# Exploring a minibinder interface with a DUF1476 protein

The target is a DUF1476 domain-containing protein from Rhizobiaceae.

Target sequence: MTALKKRAQALENQFARQAEIQFKARVRGSKMVGRWAAYTMGLDDVEAYARTVAVKQVVEPHRLLEQLRQDFSSAGVAVSDADIDSRIHQFIEQATDEIFAGQ

Starting binder sequence: DDDEEEYLREAIPEFYRILKVLIERNKDDPEIAEKLEDLLEKLKRAGKSSSRYSSKEIREILEKLYDRAIDIEEEIDEEEEEEEEEFEEEEDD

In silico complex, binder last:
């Protein structure tokens, strides 16, 4: 039981650290996505839009792609679902790498 | 629908775990820790009442609380950048 308890604690510590990194990466990476999308659409307030993207990503990450597609369509900008999906993964991975590098 | 409602209801305890991690990692900064603890208390109250809320209401609550968490995370990042670099702009006498 002592060895099992120590293993459980080690897994919990790893989960906690991963959760912190994931949250930071999701916020930072989704703001990069939002800035890219805002610039692509020619929006005036880039940072306000990036904030809405970050909130959407952390609350409902599985709905972010559709939200961006709707926003691009409303702005009259043609961006494929594949390109949107690629940018989301690219920027979140980039943010994750930056966080690990700054440790 | 039922699958989306279940997703959003499961997002509350996930957020709770995130906030507990952030509090522990920032416990040496009492101003930041207090802000995170206040947010955690708001999330606890929302969780206790969540069975009475529609999916739309849960989404709005989570959006508001996550928006606050993002503000606090930005404050943490700004403090870390200031601590890592001494920035003293030289000024003419």
């Amino acid at each position: 039981m002592t060895a099992l308890k120590k293993r459980a604690q080690a897994l919990e510590n790893q989960f906690a650290r991963q959760a912190e990194i994931q949250f930071k990466a999701r916020v930072r990476g989704s703001k990069m996505v939002g800035r890219w999308a805002a610039y692509t659409m020619g929006l005036d307030d880039v940072e306000a839009y990036a904030r809405t993207v970050a909130v959407k990503q952390v609350v409902e990450p599985h709905r972010l792609l559709e939200q961006l597609r709707q926003d691009f369509s409303s702005a009259g900008v043609a961006v494929s679902d594949a390109d949107i999906d690629s940018r989301i993964h690219q920027f979140i991975e980039q943010a994750t790498d930056e966080i690990f590098a700054g440790q | 629908d039922d699958d989306e409602e279940e997703y959003l209801r499961e997002a509350i305890p996930e957020f709770y775990r995130i906030l507990k991690v952030l509090i522990e990692r920032n416990k040496d900064d009492p101003e930041i820790a207090e802000k995170l603890e206040d947010l955690l208390e708001k999330l606890k109250r929302a969780g206790k009442s969540s069975s009475r809320y529609s999916s739309k209401e849960i989404r709005e609550i989570l959006e508001k609380l996550y928006d606050r968490a993002i503000d606090i995370e930005e404050e943490i990042d700004e403090e870390e950048e200031e601590e890592e670099e001494e920035f003293e702009e030289e000024e003419d006498d």

All structures and outcomes here come from computed predictions, not from measurements of affinity.

## Mutant 1

What happens when the starting binder changes glutamate 6 to arginine, isoleucine 12 to phenylalanine, aspartate 67 to alanine and aspartate 77 to leucine?

Result: The mutant is predicted to be neutral, so the start remains the working design. Binder positions 6 and 12 make no lasting contact, while Ala67 and Leu77 give up salt bridges to target Arg51 and Arg28. Those two bridges therefore seem dispensable.

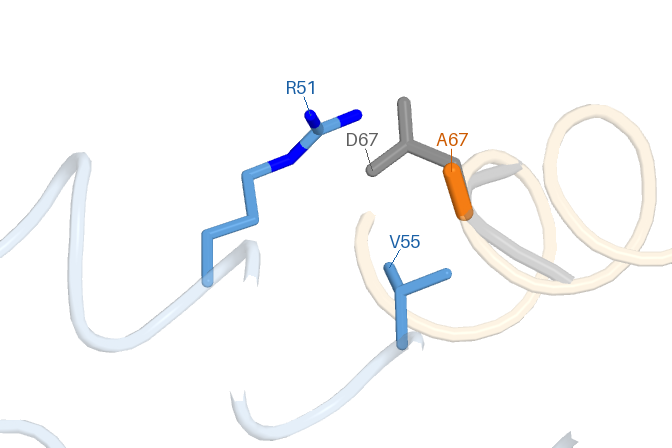
Aspartate 67 (old side chain, gray) to alanine (new, orange), beside target Arg51 and Val55 (blue). Here and below, any dashes link polar atoms that lie close in one sampled model; some don't hold up in repeat predictions, and the text doesn't count them.

## Mutant 2

How does the binder respond to glutamate 4 to aspartate, leucine 8 to histidine, aspartate 67 to valine and glutamate 73 to phenylalanine?

Result: It scores below the working design. Val67 cannot pair with target Arg51, and although Phe73 reaches target Phe23, binder Leu22 and Leu62 lose their contacts with target Phe23 and Val59. Poorer hydrophobic packing may be the cost.

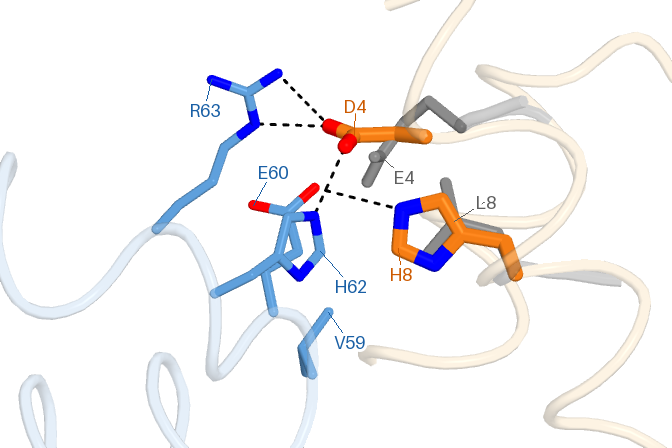
Glutamate 4 to aspartate and leucine 8 to histidine, near target Glu60, His62 and Arg63.

## Mutant 3

What follows from arginine 25 to lysine, glutamate 31 to lysine, tyrosine 66 to valine and glutamate 74 to proline?

Result: The mutant scores about level with the working design and is not kept. Lys25 preserves the salt bridge to target Glu20, but Pro74 forfeits those to target Lys31 and Arg51. Val66 trades target Phe23 for Val55 while still touching Val58 and Val59, suggesting that this valine patch does not require an aromatic partner.

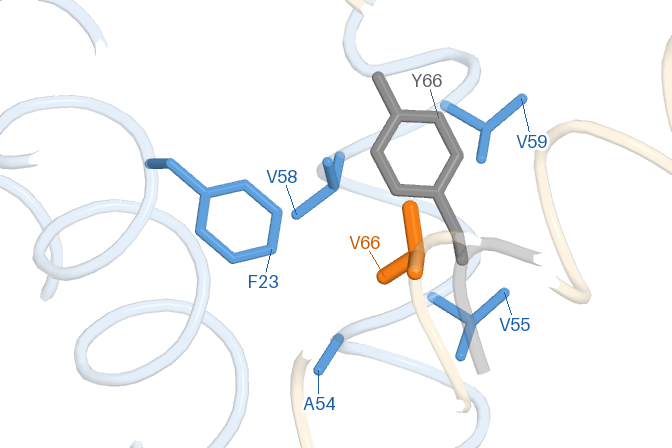
Tyrosine 66 to valine, among target Phe23, Val55, Val58 and Val59.

## Mutant 4

What is the effect of leucine 8 to glutamate, aspartate 67 to tyrosine, isoleucine 70 to valine and glutamate 80 to glutamine?

Result: The predicted effect is strongly negative. No reliable complex emerges, so explanations are tentative. Leu8 lies against target Glu60, which could repel a glutamate, and Tyr67 may crowd the target helix.

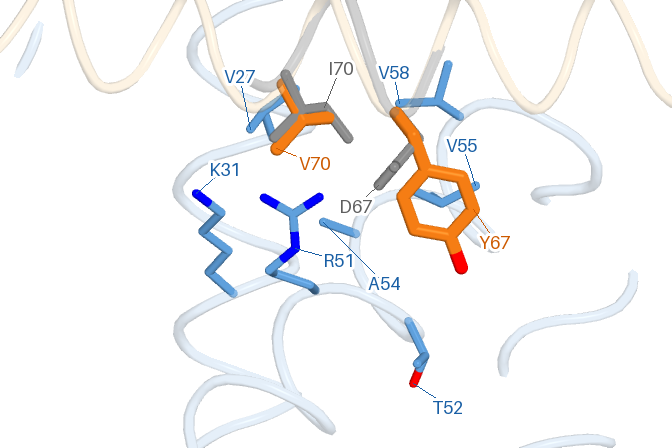
Isoleucine 70 to valine and aspartate 67 to tyrosine, near target Val27, Arg51 and Val55.

## Mutant 5

How do tyrosine 7 to asparagine, leucine 8 to methionine, leucine 62 to serine and aspartate 67 to glycine fare?

Result: The combination is predicted to be deleterious. Asn7 loses the ring's contact with target His62, and binder Glu4 no longer hydrogen-bonds to that histidine. Serine and glycine, both weak helix formers, may also loosen the binder's third helix.

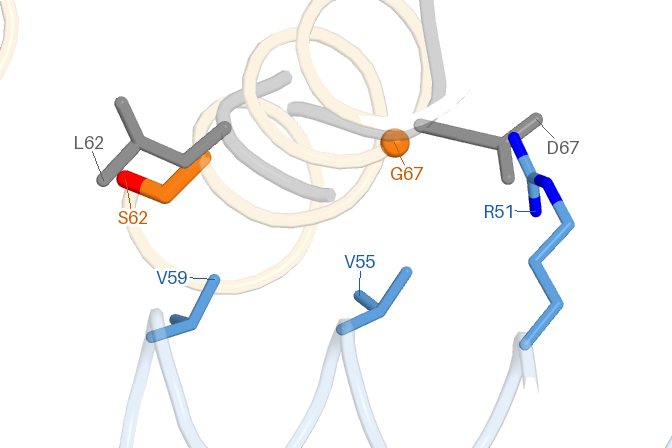
Aspartate 67 to glycine and leucine 62 to serine, facing target Arg51, Val55 and Val59.

## Mutant 6

What comes of glutamate 14 to arginine, alanine 69 to asparagine, glutamate 73 to histidine and glutamate 74 to glutamine?

Result: The mutant scores far below the working design, and its placement is uncertain. Three acids disappear from beside target Arg26, Lys24, Lys31 and Arg51, plausibly eroding the charge match with this basic surface.

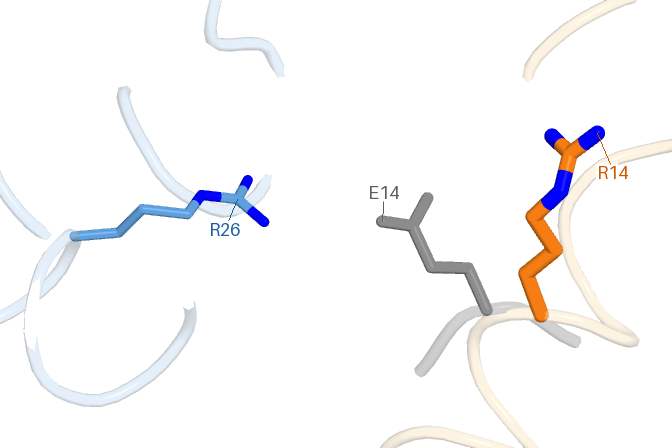
Glutamate 14 to arginine, overlaid on the working design's pose beside target Arg26.

## Mutant 7

What if the substitutions are glutamate 4 to lysine, arginine 59 to methionine, leucine 62 to isoleucine and aspartate 67 to glutamate?

Result: Together they are predicted to be strongly deleterious. Lys4 lets go of target His62 and Arg63, Met59 cannot form a salt bridge with target Glu60, and Ile62 leaves target Val59. These neighbouring losses probably add up, and Glu67 also fails to pair with target Arg51.

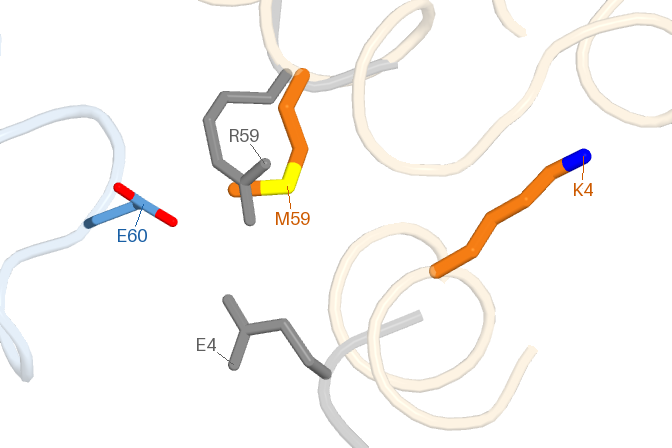
Glutamate 4 to lysine and arginine 59 to methionine near target Glu60, with the old binder overlaid on the new pose.

## Mutant 8

Where do glutamate 4 to glutamine, arginine 25 to lysine, isoleucine 70 to valine and glutamate 80 to methionine leave the binder?

Result: It scores far below the working design. Gln4 disengages from target His62 and Arg63, Val70 falls short of target Ala54 and Val55, and Met80 only grazes target Lys24. Losing the acid at position 4 is again a suspect, though its effect is not isolated.

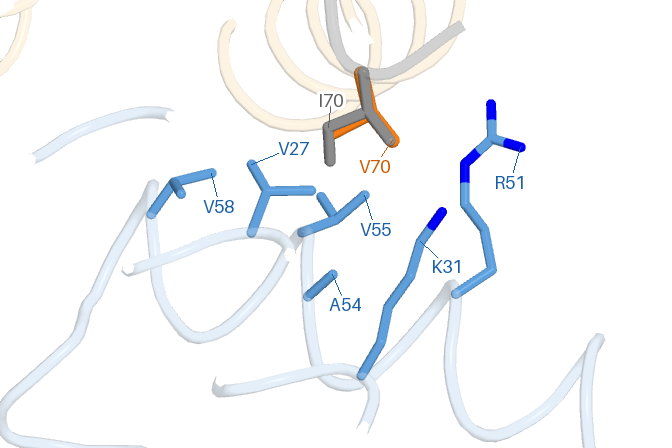
Isoleucine 70 to valine, among target Val27, Arg51, Ala54 and Val55.

## Mutant 9

What is expected from arginine 25 to glutamine, alanine 69 to proline, aspartate 71 to proline and aspartate 77 to glutamate?

Result: A large negative effect is predicted, with no dependable binding geometry. Proline lacks a backbone amide hydrogen, so two close together probably distort the third helix, which supplies much of the binder's interface.

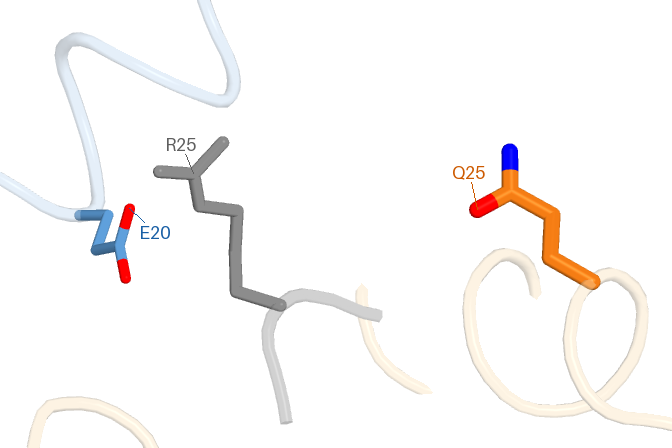
Arginine 25 to glutamine, overlaid on the working design's pose beside target Glu20.

## Mutant 10

How does a mutant with tyrosine 7 to aspartate, arginine 59 to lysine, leucine 62 to methionine and alanine 69 to glutamate compare?

Result: It scores far below the working design, and its contacts cannot be trusted. Possible causes are the removal of the ring that rests on target His62 and the arrival of a charge beside the target's nonpolar Phe23.

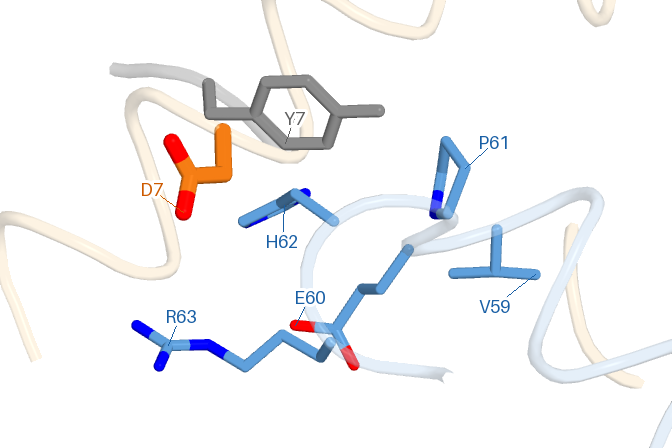
Tyrosine 7 to aspartate, superimposed on the earlier pose near target Val59, Glu60 and His62.

## Mutant 11

What do glutamate 4 to phenylalanine, isoleucine 18 to proline, arginine 25 to glutamine and leucine 62 to phenylalanine do?

Result: They are predicted to be highly deleterious, leaving the complex unresolved. The binder's first helix loses the charges that pair with target Arg63 and Glu20, and proline may kink it just where it meets target Phe23.

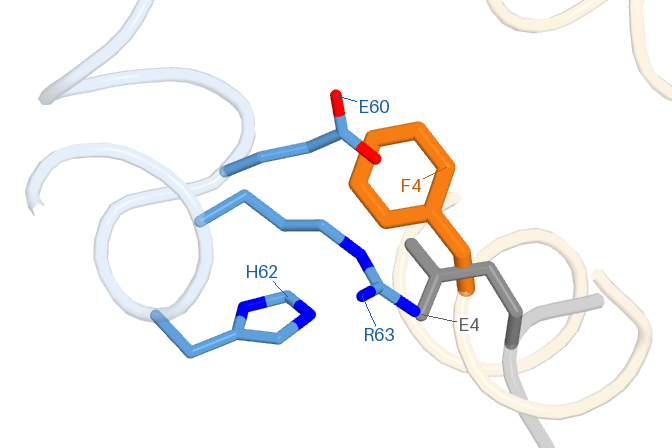
Glutamate 4 to phenylalanine, superimposed on the earlier pose near target Glu60, His62 and Arg63.

## Mutant 12

What about arginine 25 to lysine, arginine 59 to tyrosine, tyrosine 66 to tryptophan and alanine 69 to asparagine?

Result: The predicted effect is sharply negative, and the binder cannot be placed reliably. Lys25 is tolerated in mutant 3, so likelier causes are the missing positive charge opposite target Glu60 or crowding around target Phe23.

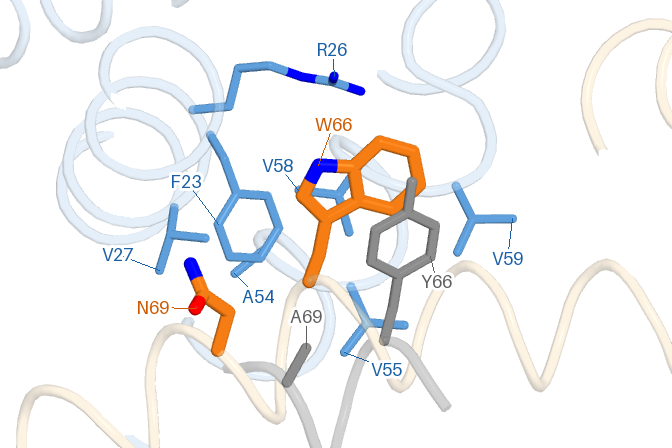
Tyrosine 66 to tryptophan and alanine 69 to asparagine, overlaid on the earlier pose near target Phe23, Val58 and Val59.

## Mutant 13

What follows from glutamate 14 to phenylalanine, valine 21 to isoleucine, leucine 65 to histidine and tyrosine 66 to valine?

Result: The mutant scores above the working design and replaces it, carrying all four substitutions forward. Val66 sits against target Val55, Val58 and Val59, a compact hydrophobic match. Ile21 keeps target Ala16 and exchanges charged Glu20 for nonpolar Ala19, while binder Tyr7 gains a hydrogen bond to the backbone of target Val59. Phe14 and His65 make no persistent target contact. Since Val66 also occurs in neutral mutant 3, it cannot take the credit alone.

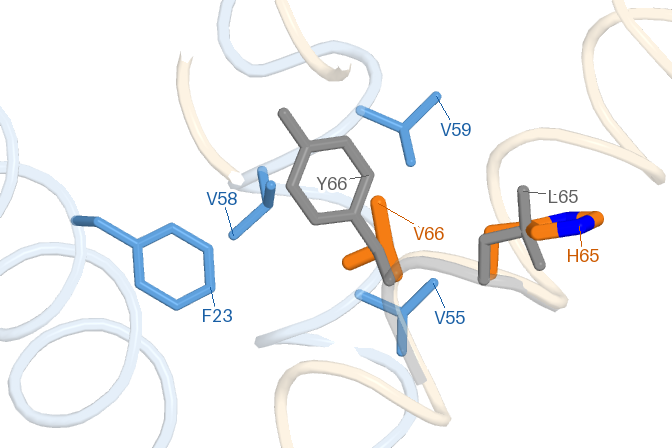
Tyrosine 66 to valine and leucine 65 to histidine, with target Phe23, Val55, Val58 and Val59.

## Mutant 14

How does this working design respond to tyrosine 7 to glutamine, phenylalanine 15 to arginine, glutamate 63 to serine and isoleucine 70 to leucine?

Result: The set is predicted to be strongly deleterious, and no trustworthy arrangement is found. It removes the tyrosine that engages target Val59, Glu60 and His62 and puts a charge near target Phe23, either of which could matter.

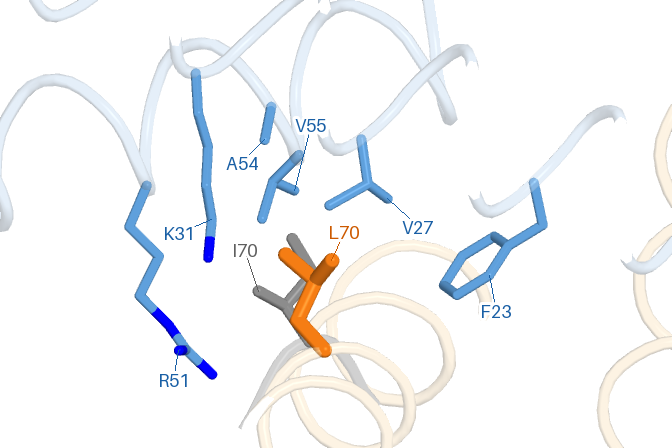
Isoleucine 70 to leucine, among target Val27, Arg51, Ala54 and Val55.

## Mutant 15

What is the effect of tyrosine 7 to aspartate, isoleucine 18 to tryptophan, aspartate 67 to tryptophan and aspartate 77 to tyrosine?

Result: This mutant scores far below the working design. Asp7 hydrogen-bonds to target His62 and Trp67 covers target Arg51, Thr52 and Val55, but the binder shifts and its Leu22 leaves target Phe23. The bulky rings may force a poorer overall fit despite the new contacts.

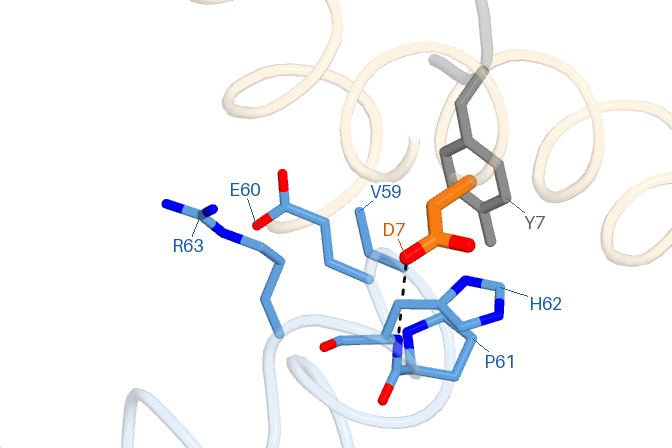
Tyrosine 7 to aspartate, beside target Glu60, Pro61 and His62.

## Mutant 16

How do glutamate 4 to aspartate, arginine 17 to tyrosine, leucine 22 to valine and arginine 25 to asparagine fare?

Result: Their predicted effect is negative. Asp4 retains the salt bridge to target Arg63, and Tyr17 settles against target Phe15. However, the shorter Val22 loses target Phe23, and Asn25 offers target Glu20 a hydrogen bond in place of a salt bridge. These losses apparently outweigh the gain.

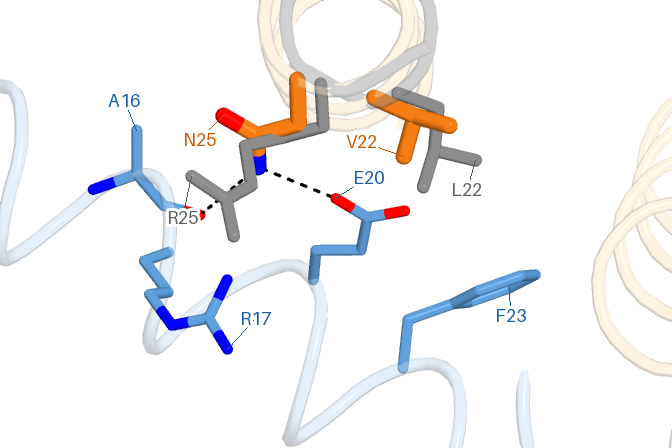
Arginine 25 to asparagine and leucine 22 to valine, facing target Ala16, Arg17, Glu20 and Phe23.

## Mutant 17

What comes of glutamate 4 to arginine, isoleucine 18 to valine, isoleucine 70 to tyrosine and glutamate 74 to aspartate?

Result: The mutant is predicted to be highly deleterious, with no well-defined complex. Target Arg63 would likely repel Arg4, and tyrosine may be too large for the space between target Val27, Ala54 and Val55.

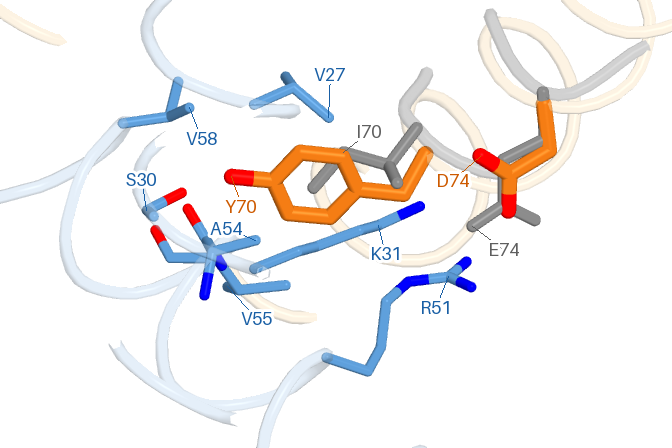
Isoleucine 70 to tyrosine and glutamate 74 to aspartate, overlaid on the earlier pose near target Val27, Lys31 and Arg51.

## Mutant 18

What happens with glutamate 4 to arginine, leucine 8 to asparagine, aspartate 67 to tryptophan and glutamate 73 to alanine?

Result: The binder scores far below the working design, and its position is doubtful. The charge reversal at 4 and the bulk at 67 both recur from earlier low-scoring mutants and may contribute. Ala73 also cannot pair with target Lys24.

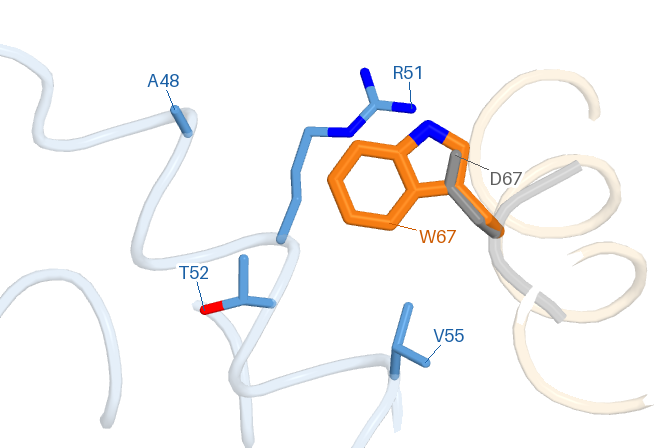
Aspartate 67 to tryptophan, near target Ala48, Arg51, Thr52 and Val55.

## Mutant 19

What is expected from glutamate 24 to lysine, glutamate 63 to tyrosine, aspartate 67 to alanine and isoleucine 70 to valine?

Result: The predicted effect is positive, and all four substitutions enter the working design. Binder Glu63 sits close to the like-charged target Glu60, whereas Tyr63 hydrogen-bonds to it and lies across target Val55, Lys56 and Val59. Ala67 touches target Val55, Val70 fits against target Val27, Ala54 and Val55, and binder Lys24 has no lasting contact. Replacing repulsion with packing at 63 is a plausible explanation, but no mutant tests it alone.

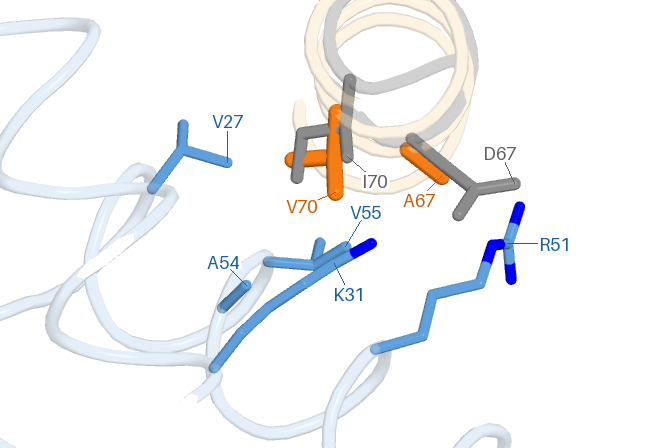
Isoleucine 70 to valine and aspartate 67 to alanine, with target Val27, Arg51, Ala54 and Val55.

## What the predictions favor

Mutant 19, which includes the substitutions of mutant 13, is the best design overall. It scores above the start, and its interface is modelled with confidence.

Final sequence: DDDEEEYLREAIPFFYRILKILIKRNKDDPEIAEKLEDLLEKLKRAGKSSSRYSSKEIREILYKHVARAVDIEEEIDEEEEEEEEEFEEEEDD

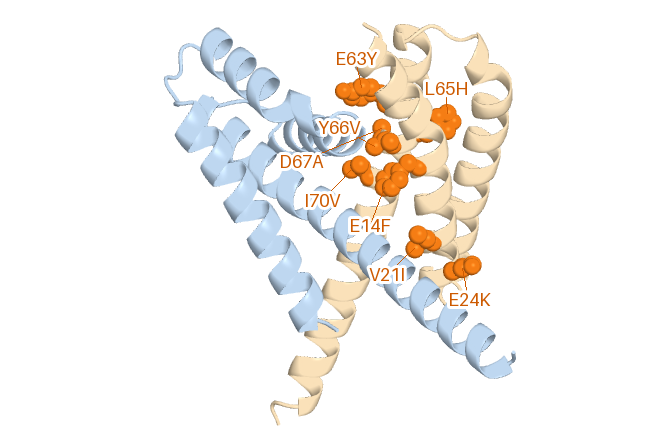
The final complex, with the target pale blue, the binder pale orange and side chains that differ from the start as orange spheres.

Because the substitutions come in groups, preferences at single positions are inferences. At the centre, the predictions favor compact nonpolar side chains at binder positions 66, 67 and 70, facing target Val27, Ala54, Val55, Val58 and Val59. Binder Leu62 and Tyr63 extend this patch, with the tyrosine also offering a hydrogen bond to target Glu60. On the first helix, aliphatic Ile18, Ile21 and Leu22 cover target Phe23 and Ala16.

Around the edge, the predictions favor complementary charges: an acid at binder position 4 for target Arg63, bases at 25 and 59 for target Glu20 and Glu60, and acids along 71 to 80 for target Lys24, Arg28, Lys31 and Arg51, though some of these last bridges appear expendable. They also favor keeping binder Tyr7 against target His62.

They disfavor losing the acid at 4, placing large rings at 67 or 70, replacing Leu62, and putting larger polar residues at 69. Prolines within the contacting stretches of helix also accompany large predicted losses, with only the one at 74 appearing tolerated.